The target is an integrase from Chloroflexota, possibly a single domain of it.

Target sequence: MYIRWVVRRHKNAEIANTNFHDAYLVESYRDERGQPRQRTIAYLGNIRQIGDEFPTIERELFLLRADRILESLPDLTESDRQEAREALRRKVPPLTRDEVIRAFTANLTWYRQWLEQNGCPLNDDELLSIVRTTRSGLEPI

Starting minibinder: DDFDFELMLLFALLFYFIQKAAKIAAKNGGGSEEKRKEIKEILKKAVSEAIEMFEERIRLRRRRQ

A model of the two together, with the target as the first chain:
């Protein structure tokens, strides 16, 4: 069982060198005549590449979404899931601590500027609701 | 520490989804009041998505522990 990557190129005057990488979970088997065959078990998602890089937060989202799909497949063993995770991570590395700090800082800076330009789209009650929902999700019932 | 790392990641995800929603709303270009209402709805969905992804990350990390 392995990951097959399909790269789709998207080039125009505005979005030069943007590629999309689709990940498929594939199983190899032999048919009745002993011929090698492949079948797609699941589509694990895609990630865009801009220039030579995958964007930081999009790497995290891709890995989380792919992992959710792997966990939802009842016919996989945990060894199968772990092998697939490792294969995904070889192409799409997990975020490092420094990358998380930089993404947080950059995105927070953008958010403050956006609030200044547009007013606050979330009031204090809505922000407090985020905190309560997050706390609830960290404390299983 | 590990808690600080997870919290920073949660807020990085939150701000990322907010930024995406804001860019989509800006391209659609509604009137000022209609645009604010639409952005507010999109931001609520983005907040929900970020929290869902964060909860999924915490759940998966506990399993691999």
């Amino acid at each position: 069982m392995y990951i097959r990557w399909v790269v789709r190129r998207h080039k125009n005057a505005e979005i030069a060198n943007t590629n999309f990488h689709d990940a498929y979970l594939v199983e190899s088997y032999r048919d009745e005549r002993g011929q090698p065959r492949q079948r797609t078990i699941a589509y694990l998602g895609n990630i865009r590449q801009i220039g030579d890089e995958f964007p930081t937060i999009e790497r995290e989202l891709f890995l989380l979404r792919a992992d959710r799909i792997l966990e939802s497949l009842p016919d996989l063993t945990e060894s199968d899931r772990q092998e697939a995770r490792e294969a995904l991570r070889r192409k799409v590395p997990p975020l490092t601590r420094d990358e998380v700090i930089r993404a947080f800082t950059a995105n927070l800076t953008w958010y403050r500027q956006w609030l200044e330009q547009n007013g606050c789209p979330l009031n204090d009650d809505e922000l407090l609701s985020i905190v309560r929902t997050t706390r609830s999700g960290l404390e299983p019932i | 520490d590990d808690f600080d790392f997870e919290l920073m990641l949660l807020f990085a995800l939150l701000f990322y989804f907010i930024q995406k929603a804001a860019k989509i709303a800006a391209k659609n270009g509604g009137g000022s009041e209609e645009k604010r209402k639409e952005i507010k709805e999109i931001l609520k969905k983005a907040v929900s998505e970020a929290i869902e992804m964060f909860e999924e990350r915490i759940r998966l990390r506990r399993r691999r522990q």

All structures and binding outcomes here are computed predictions, and none has been measured in an assay.

Trial 1. What does A12N/F15A, in the binder's first helix, do to the starting design?

Result: It scores about level, so the start remains the parent, the design to beat. Binder A15 keeps target N107 but gives up F104, L108 and Y111, while binder N12 adds hydrogen bonds to the target's V100 and F104 backbone. The new polar contacts may offset the lost ring.

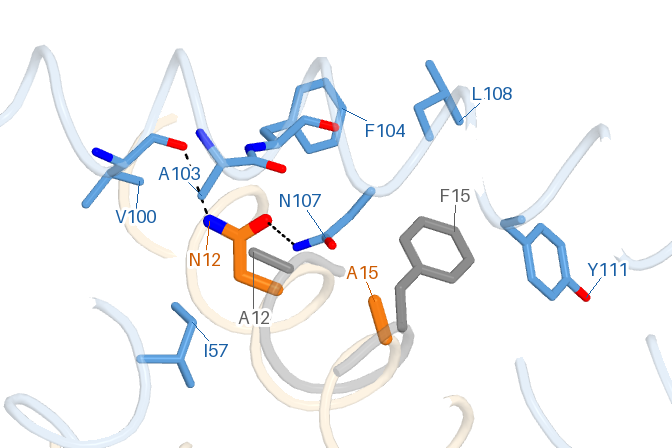
A12N/F15A near target V100, F104, N107 and Y111, with old side chains gray, new ones orange and target residues blue. Here and below, any dashes link polar atoms that lie close in one sampled model; the text counts only contacts that most of the models share.

Trial 2. How does I18F/L60R, with a substitution in each helix, compare?

Result: It scores above the parent and replaces it. Binder F18 retains target W110 and Y111 and also reaches W114, while binder R60 holds no steady contact where leucine met target D67 and E71. A ring plausibly suits this aromatic patch, though removing leucine from beside acids could also help.

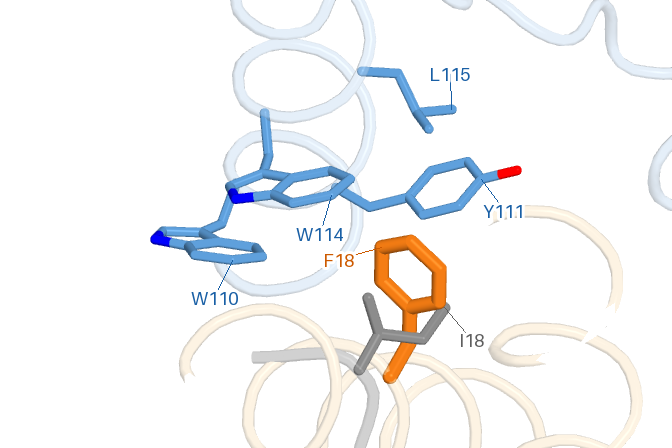
I18F with target W110, Y111 and W114.

Trial 3. What happens with F5Y/K35R?

Result: The pair is predicted to destabilize the complex greatly. Binder Y5 keeps target R97 but loses V100, while binder R35 hydrogen-bonds to target N118, which lysine only grazed. The added hydroxyl may suit a nonpolar contact poorly, but these modest shifts hardly explain so large a drop.

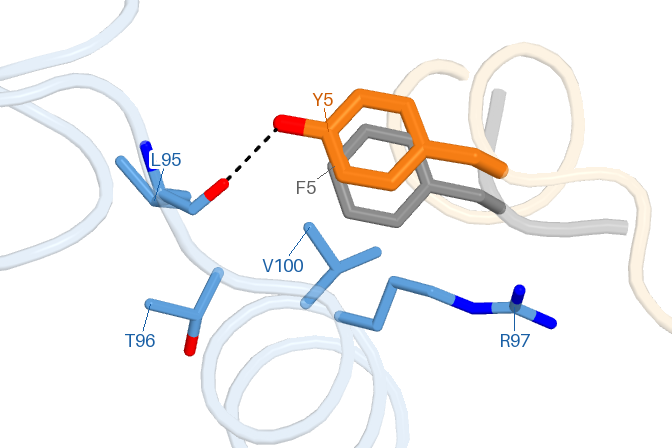
F5Y with target R97 and V100.

Trial 4. Does the first helix accept A12M/Y16D?

Result: This design scores far below the parent, and the model cannot place it reliably. Binder A12 sat against target A103 and F104, where methionine may be too long. Binder Y16 covered target I57 and L61 and hydrogen-bonded to E58, an acid that aspartate could repel.

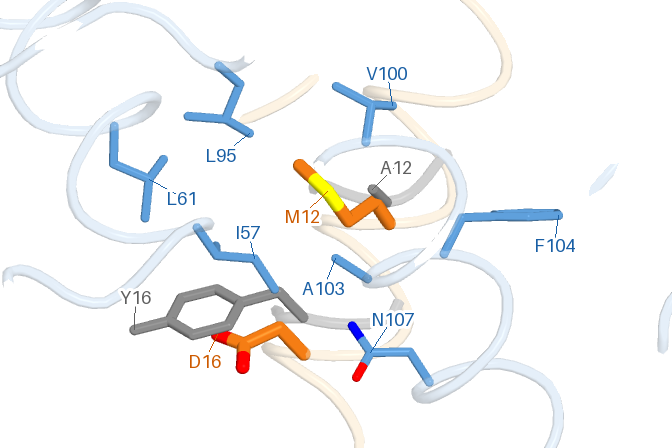
A12M/Y16D with target I57, L61, A103 and F104.

Trial 5. What about Q19K/M53E?

Result: The binder is less likely to bind, by the model. Binder K19 stays on target W110 and hydrogen-bonds to N107. Binder E53 forms salt bridges with target R65 and R68, but trades methionine's contact with L64 for L61. Those bridges may not repay the cost of putting a charge among leucines.

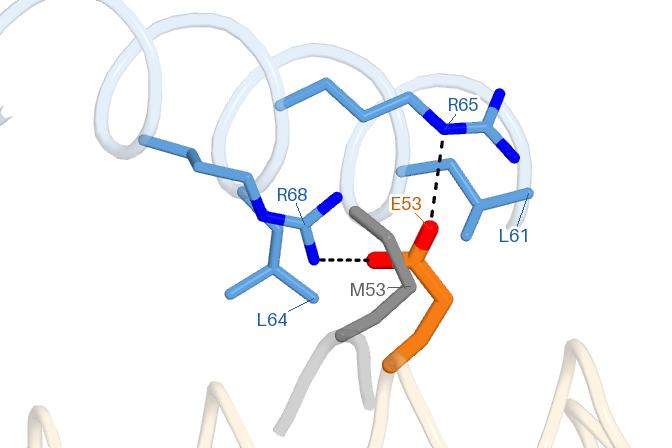
M53E with target L61, L64, R65 and R68.

Trial 6. Where does A22M/S48I land?

Result: Far below the parent, with no dependable arrangement. Binder A22 lay against target W110 and W114, while binder S48 only brushed T134 and L138. Both side chains grow, and either could crowd the interface.

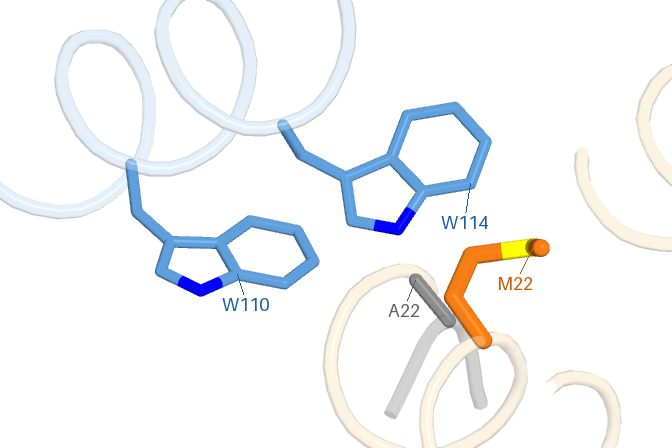
A22M with target W110 and W114.

Trial 7. How does F15Y/N28D fare?

Result: By the model, it is much less likely to bind, and its position is uncertain. Binder F15 nestled among target N107, L108, Y111 and L127, a largely nonpolar pocket that may not accommodate a hydroxyl. The new charge at binder loop position 28, near target N118, could also contribute.

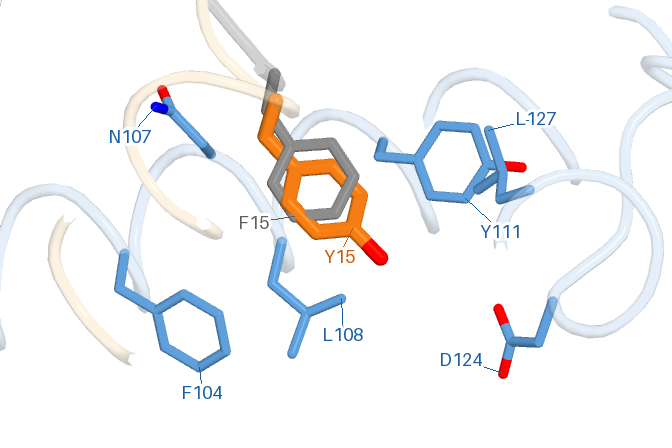
F15Y with target N107, L108, Y111 and L127.

Trial 8. What follows from L13F/R57F?

Result: The pair is predicted to stabilize the complex, and this design becomes the parent. Binder F13 extends leucine's contact with target L61 to I57 and E60. Binder F57 rests on target E60 and L64, where arginine made little contact, and binder R60 gains a salt bridge to target E71. Together the rings probably cover this leucine-rich surface more fully.

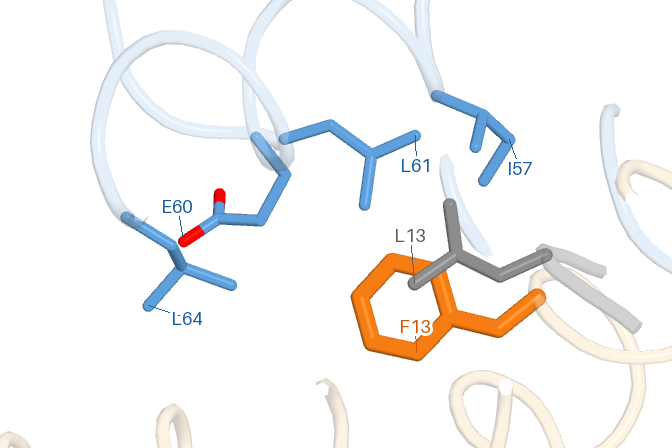
L13F with target I57, E60, L61 and L64.

Trial 9. What comes of M8W/A22L in the first helix?

Result: It scores far below the parent. Binder W8 meets the same target I101 and F104 as methionine did. Binder L22 adds target Y111, but binder F18 loses W110 and W114, suggesting that the larger side chain displaces its aromatic neighbor.

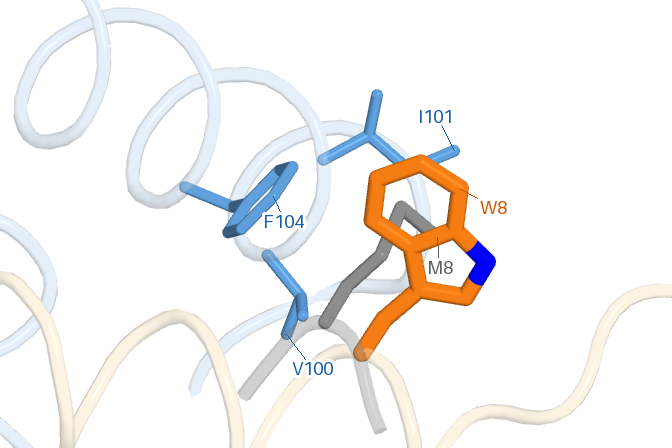
M8W with target I101 and F104.

Trial 10. And D1M/F15W?

Result: A large destabilization is predicted, and no reliable complex emerges. Binder D1 had a backbone hydrogen bond to target R97, which methionine could in principle retain. The likelier trouble is tryptophan overfilling binder F15's pocket between target F104, L108 and Y111.

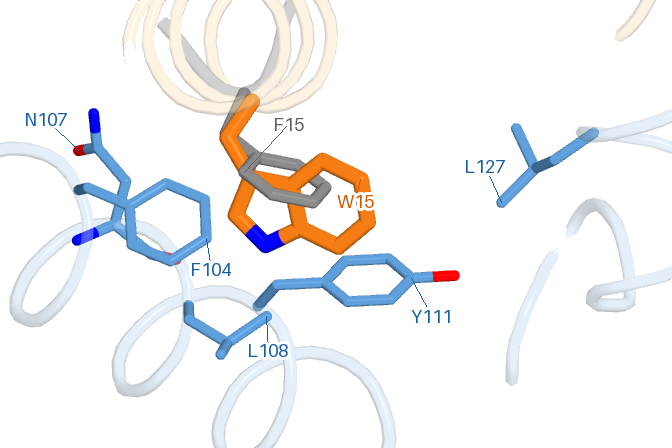
F15W with target F104, L108, Y111 and L127.

Trial 11. What do the tyrosines of A26Y/L43Y do?

Result: They leave the design far below the parent, without a trustworthy placement. Binder A26 just reached target W114, and binder L43 lay on target L127 and I130. Either site may lack room for a rigid ring with a polar tip.

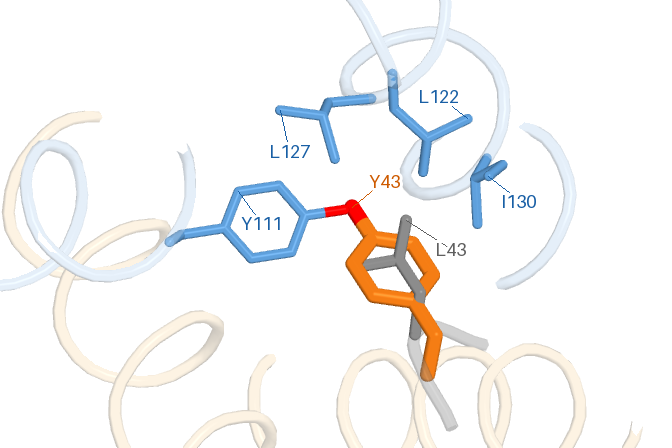
L43Y with target L127 and I130.

Trial 12. How does the model judge F13H/Q19R?

Result: It finds binding much less likely and cannot settle on an arrangement. Histidine is smaller and more polar than binder F13, so it may cover target I57 and L61 poorly. Arginine also replaces binder Q19 beside target W110, and the effects cannot be separated.

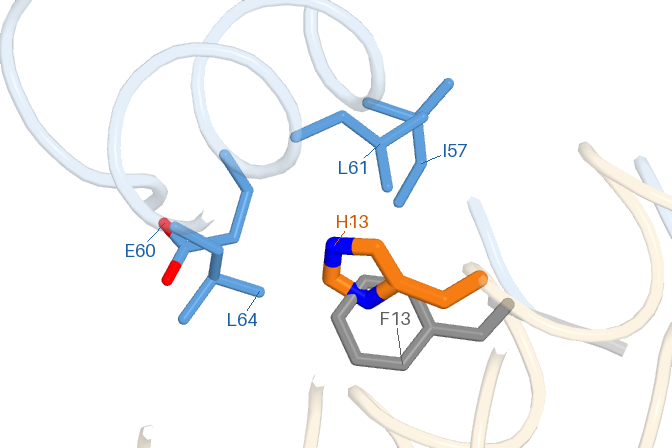
F13H with target I57, E60 and L61.

Trial 13. What about R36F/R60M in the second helix?

Result: The design scores far below the parent, and its docking is doubtful. Binder R36 touched target C120, while binder R60 paired with target D67 and E71. Methionine cannot form those salt bridges, which may account for part of the loss.

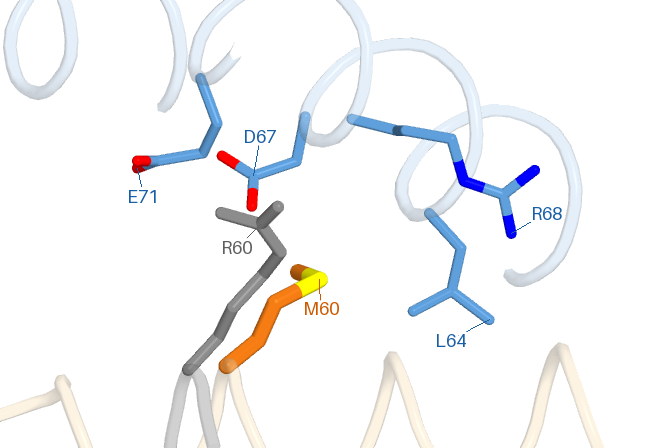
R60M with target D67 and E71.

Trial 14. Is there room for A12V/M53Y?

Result: The pair is predicted to destabilize the complex severely, leaving no credible placement. Binder A12 sat against target I57 and F104, and binder M53 against L61 and L64. Branched valine and rigid tyrosine may fit these spaces less easily.

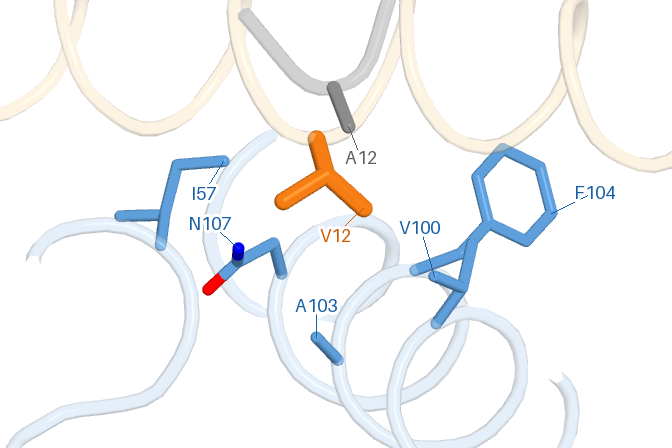
A12V with target I57 and F104.

Trial 15. Where does L9Q/K23E stand?

Result: It is far less likely to bind, by the model, which offers no firm structure. Glutamine makes binder L9's contact with target V100 polar. Glutamate reverses the charge of binder K23 beside target W110, whose ring generally favors cations.

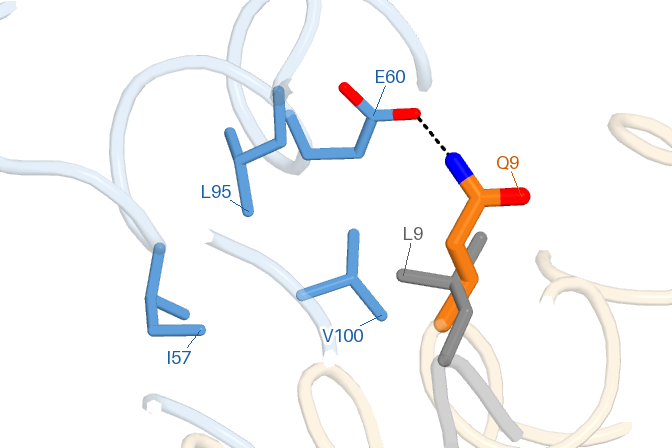
L9Q with target I57 and V100.

Trial 16. What is the effect of L14F/Y16F?

Result: It scores far below the parent. Binder F14 reaches target Y111, whereas leucine only skimmed V131, and binder L43 shifts off target L127 and I130. Binder F16 keeps tyrosine's packing but loses the hydrogen bond to target E58. Either the shift or the missing bond could be responsible.

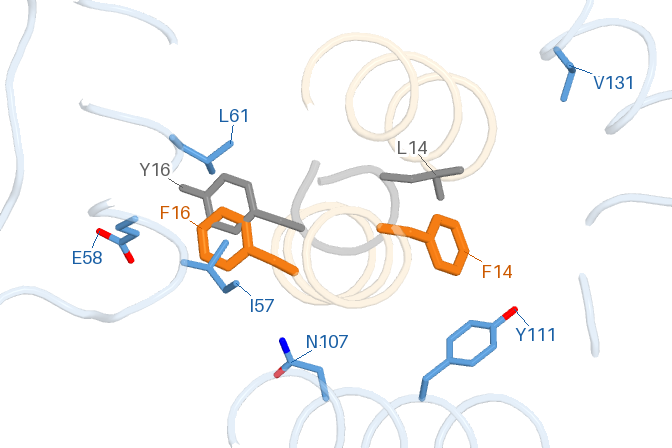
L14F/Y16F with target E58, L61, Y111 and V131.

Trial 17. How does Q19R/A22E turn out?

Result: Binding is much less likely, by the model, and the placement is unreliable. Binder Q19 and A22 both lay on target W110, with A22 also on W114. Glutamate would press bulk and negative charge against these rings, though arginine, also present in trial 12, may share the blame.

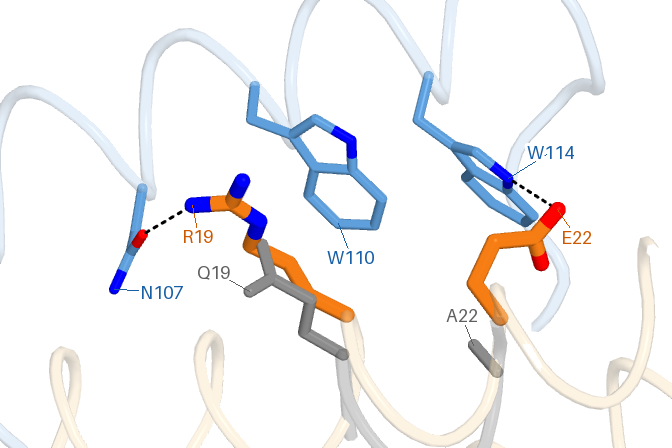
Q19R/A22E with target N107, W110 and W114.

Trial 18. What happens with Q19K/E56L?

Result: It scores above the parent and takes its place. Binder K19 stays on target W110. Binder L56 removes an acid from near target E71 and lies against L64 and R68, while binder R60 switches its salt bridging to target E60. Since Q19K also appeared in the lower-scoring trial 5, relieved repulsion and new packing at position 56 are the likelier explanation, though unproven.

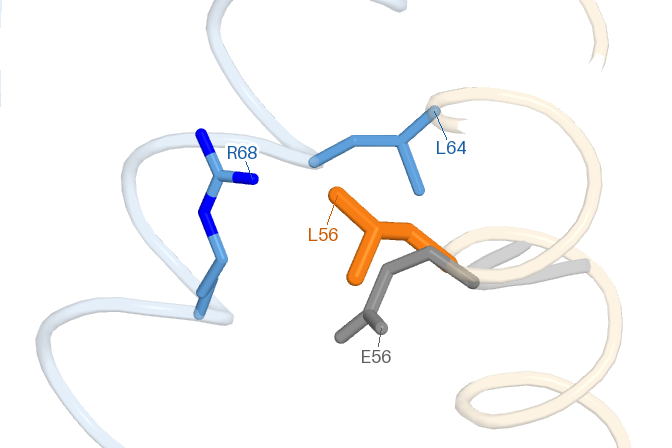
E56L with target L64 and R68.

Trial 19. What does F13Y/A22Y bring?

Result: The pair is predicted to destabilize the complex greatly. Binder Y13 keeps target E60 and L61 but loses I57 and L64. Binder Y22 adds a hydrogen bond to target W114, yet binder F11, F15 and K23 lose contacts, suggesting that the extra bulk shifts the helix.

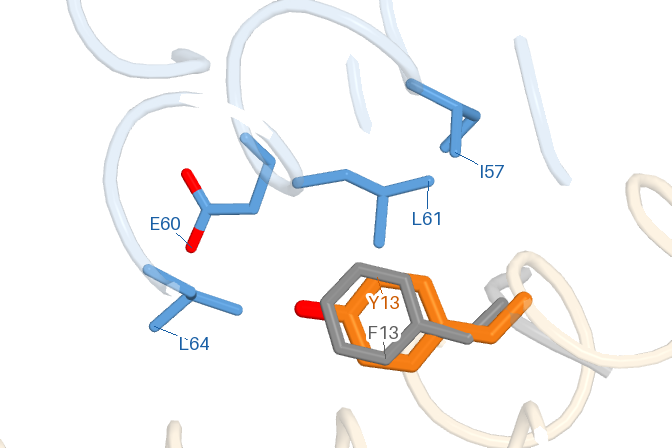
F13Y with target I57, E60, L61 and L64.

The best design is that of trial 18, carrying L13F/I18F/Q19K/E56L/R57F/L60R. It scores far above the start, and its interface is predicted with confidence.

Final sequence: DDFDFELMLLFAFLFYFFKKAAKIAAKNGGGSEEKRKEIKEILKKAVSEAIEMFELFIRRRRRRQ

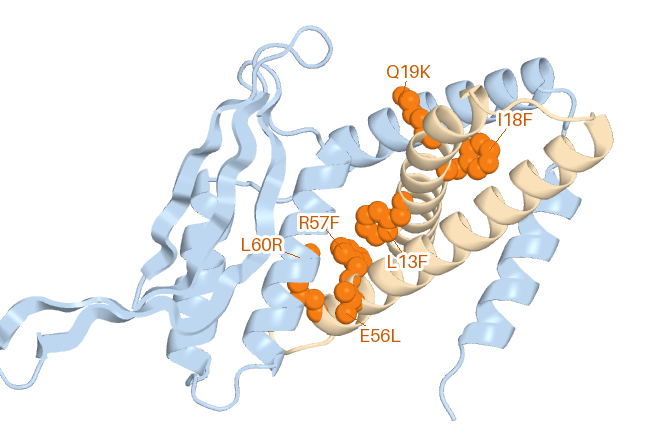
The final complex, with the target pale blue, the binder pale orange and side chains that differ from the start as orange spheres.

What does this target want from a binder? The predictions favor a broad nonpolar face with well-placed rings. Binder F18 meets target W110, Y111 and W114, while binder F13, M53, L56 and F57 cover the surface around target L61 and L64. Binder F5, M8, L9, F11 and F15 line the stretch from target V100 to Y111, and binder L43 covers L127 and I130. Polar groups fit where they have partners: binder Y16 with target E58, E52 with R68, and R60 and R63 with the acidic E60, D67 and E71.

Because substitutions came in pairs, the cautions are inferences. The predictions favor keeping alanine at binder position 22 and avoiding bulky nonpolar residues at 12, anything larger than phenylalanine at 15, polar rings at 13, and acids at 16, 53 and 56. An added hydrogen bond or salt bridge seldom appears to make up for disturbed packing.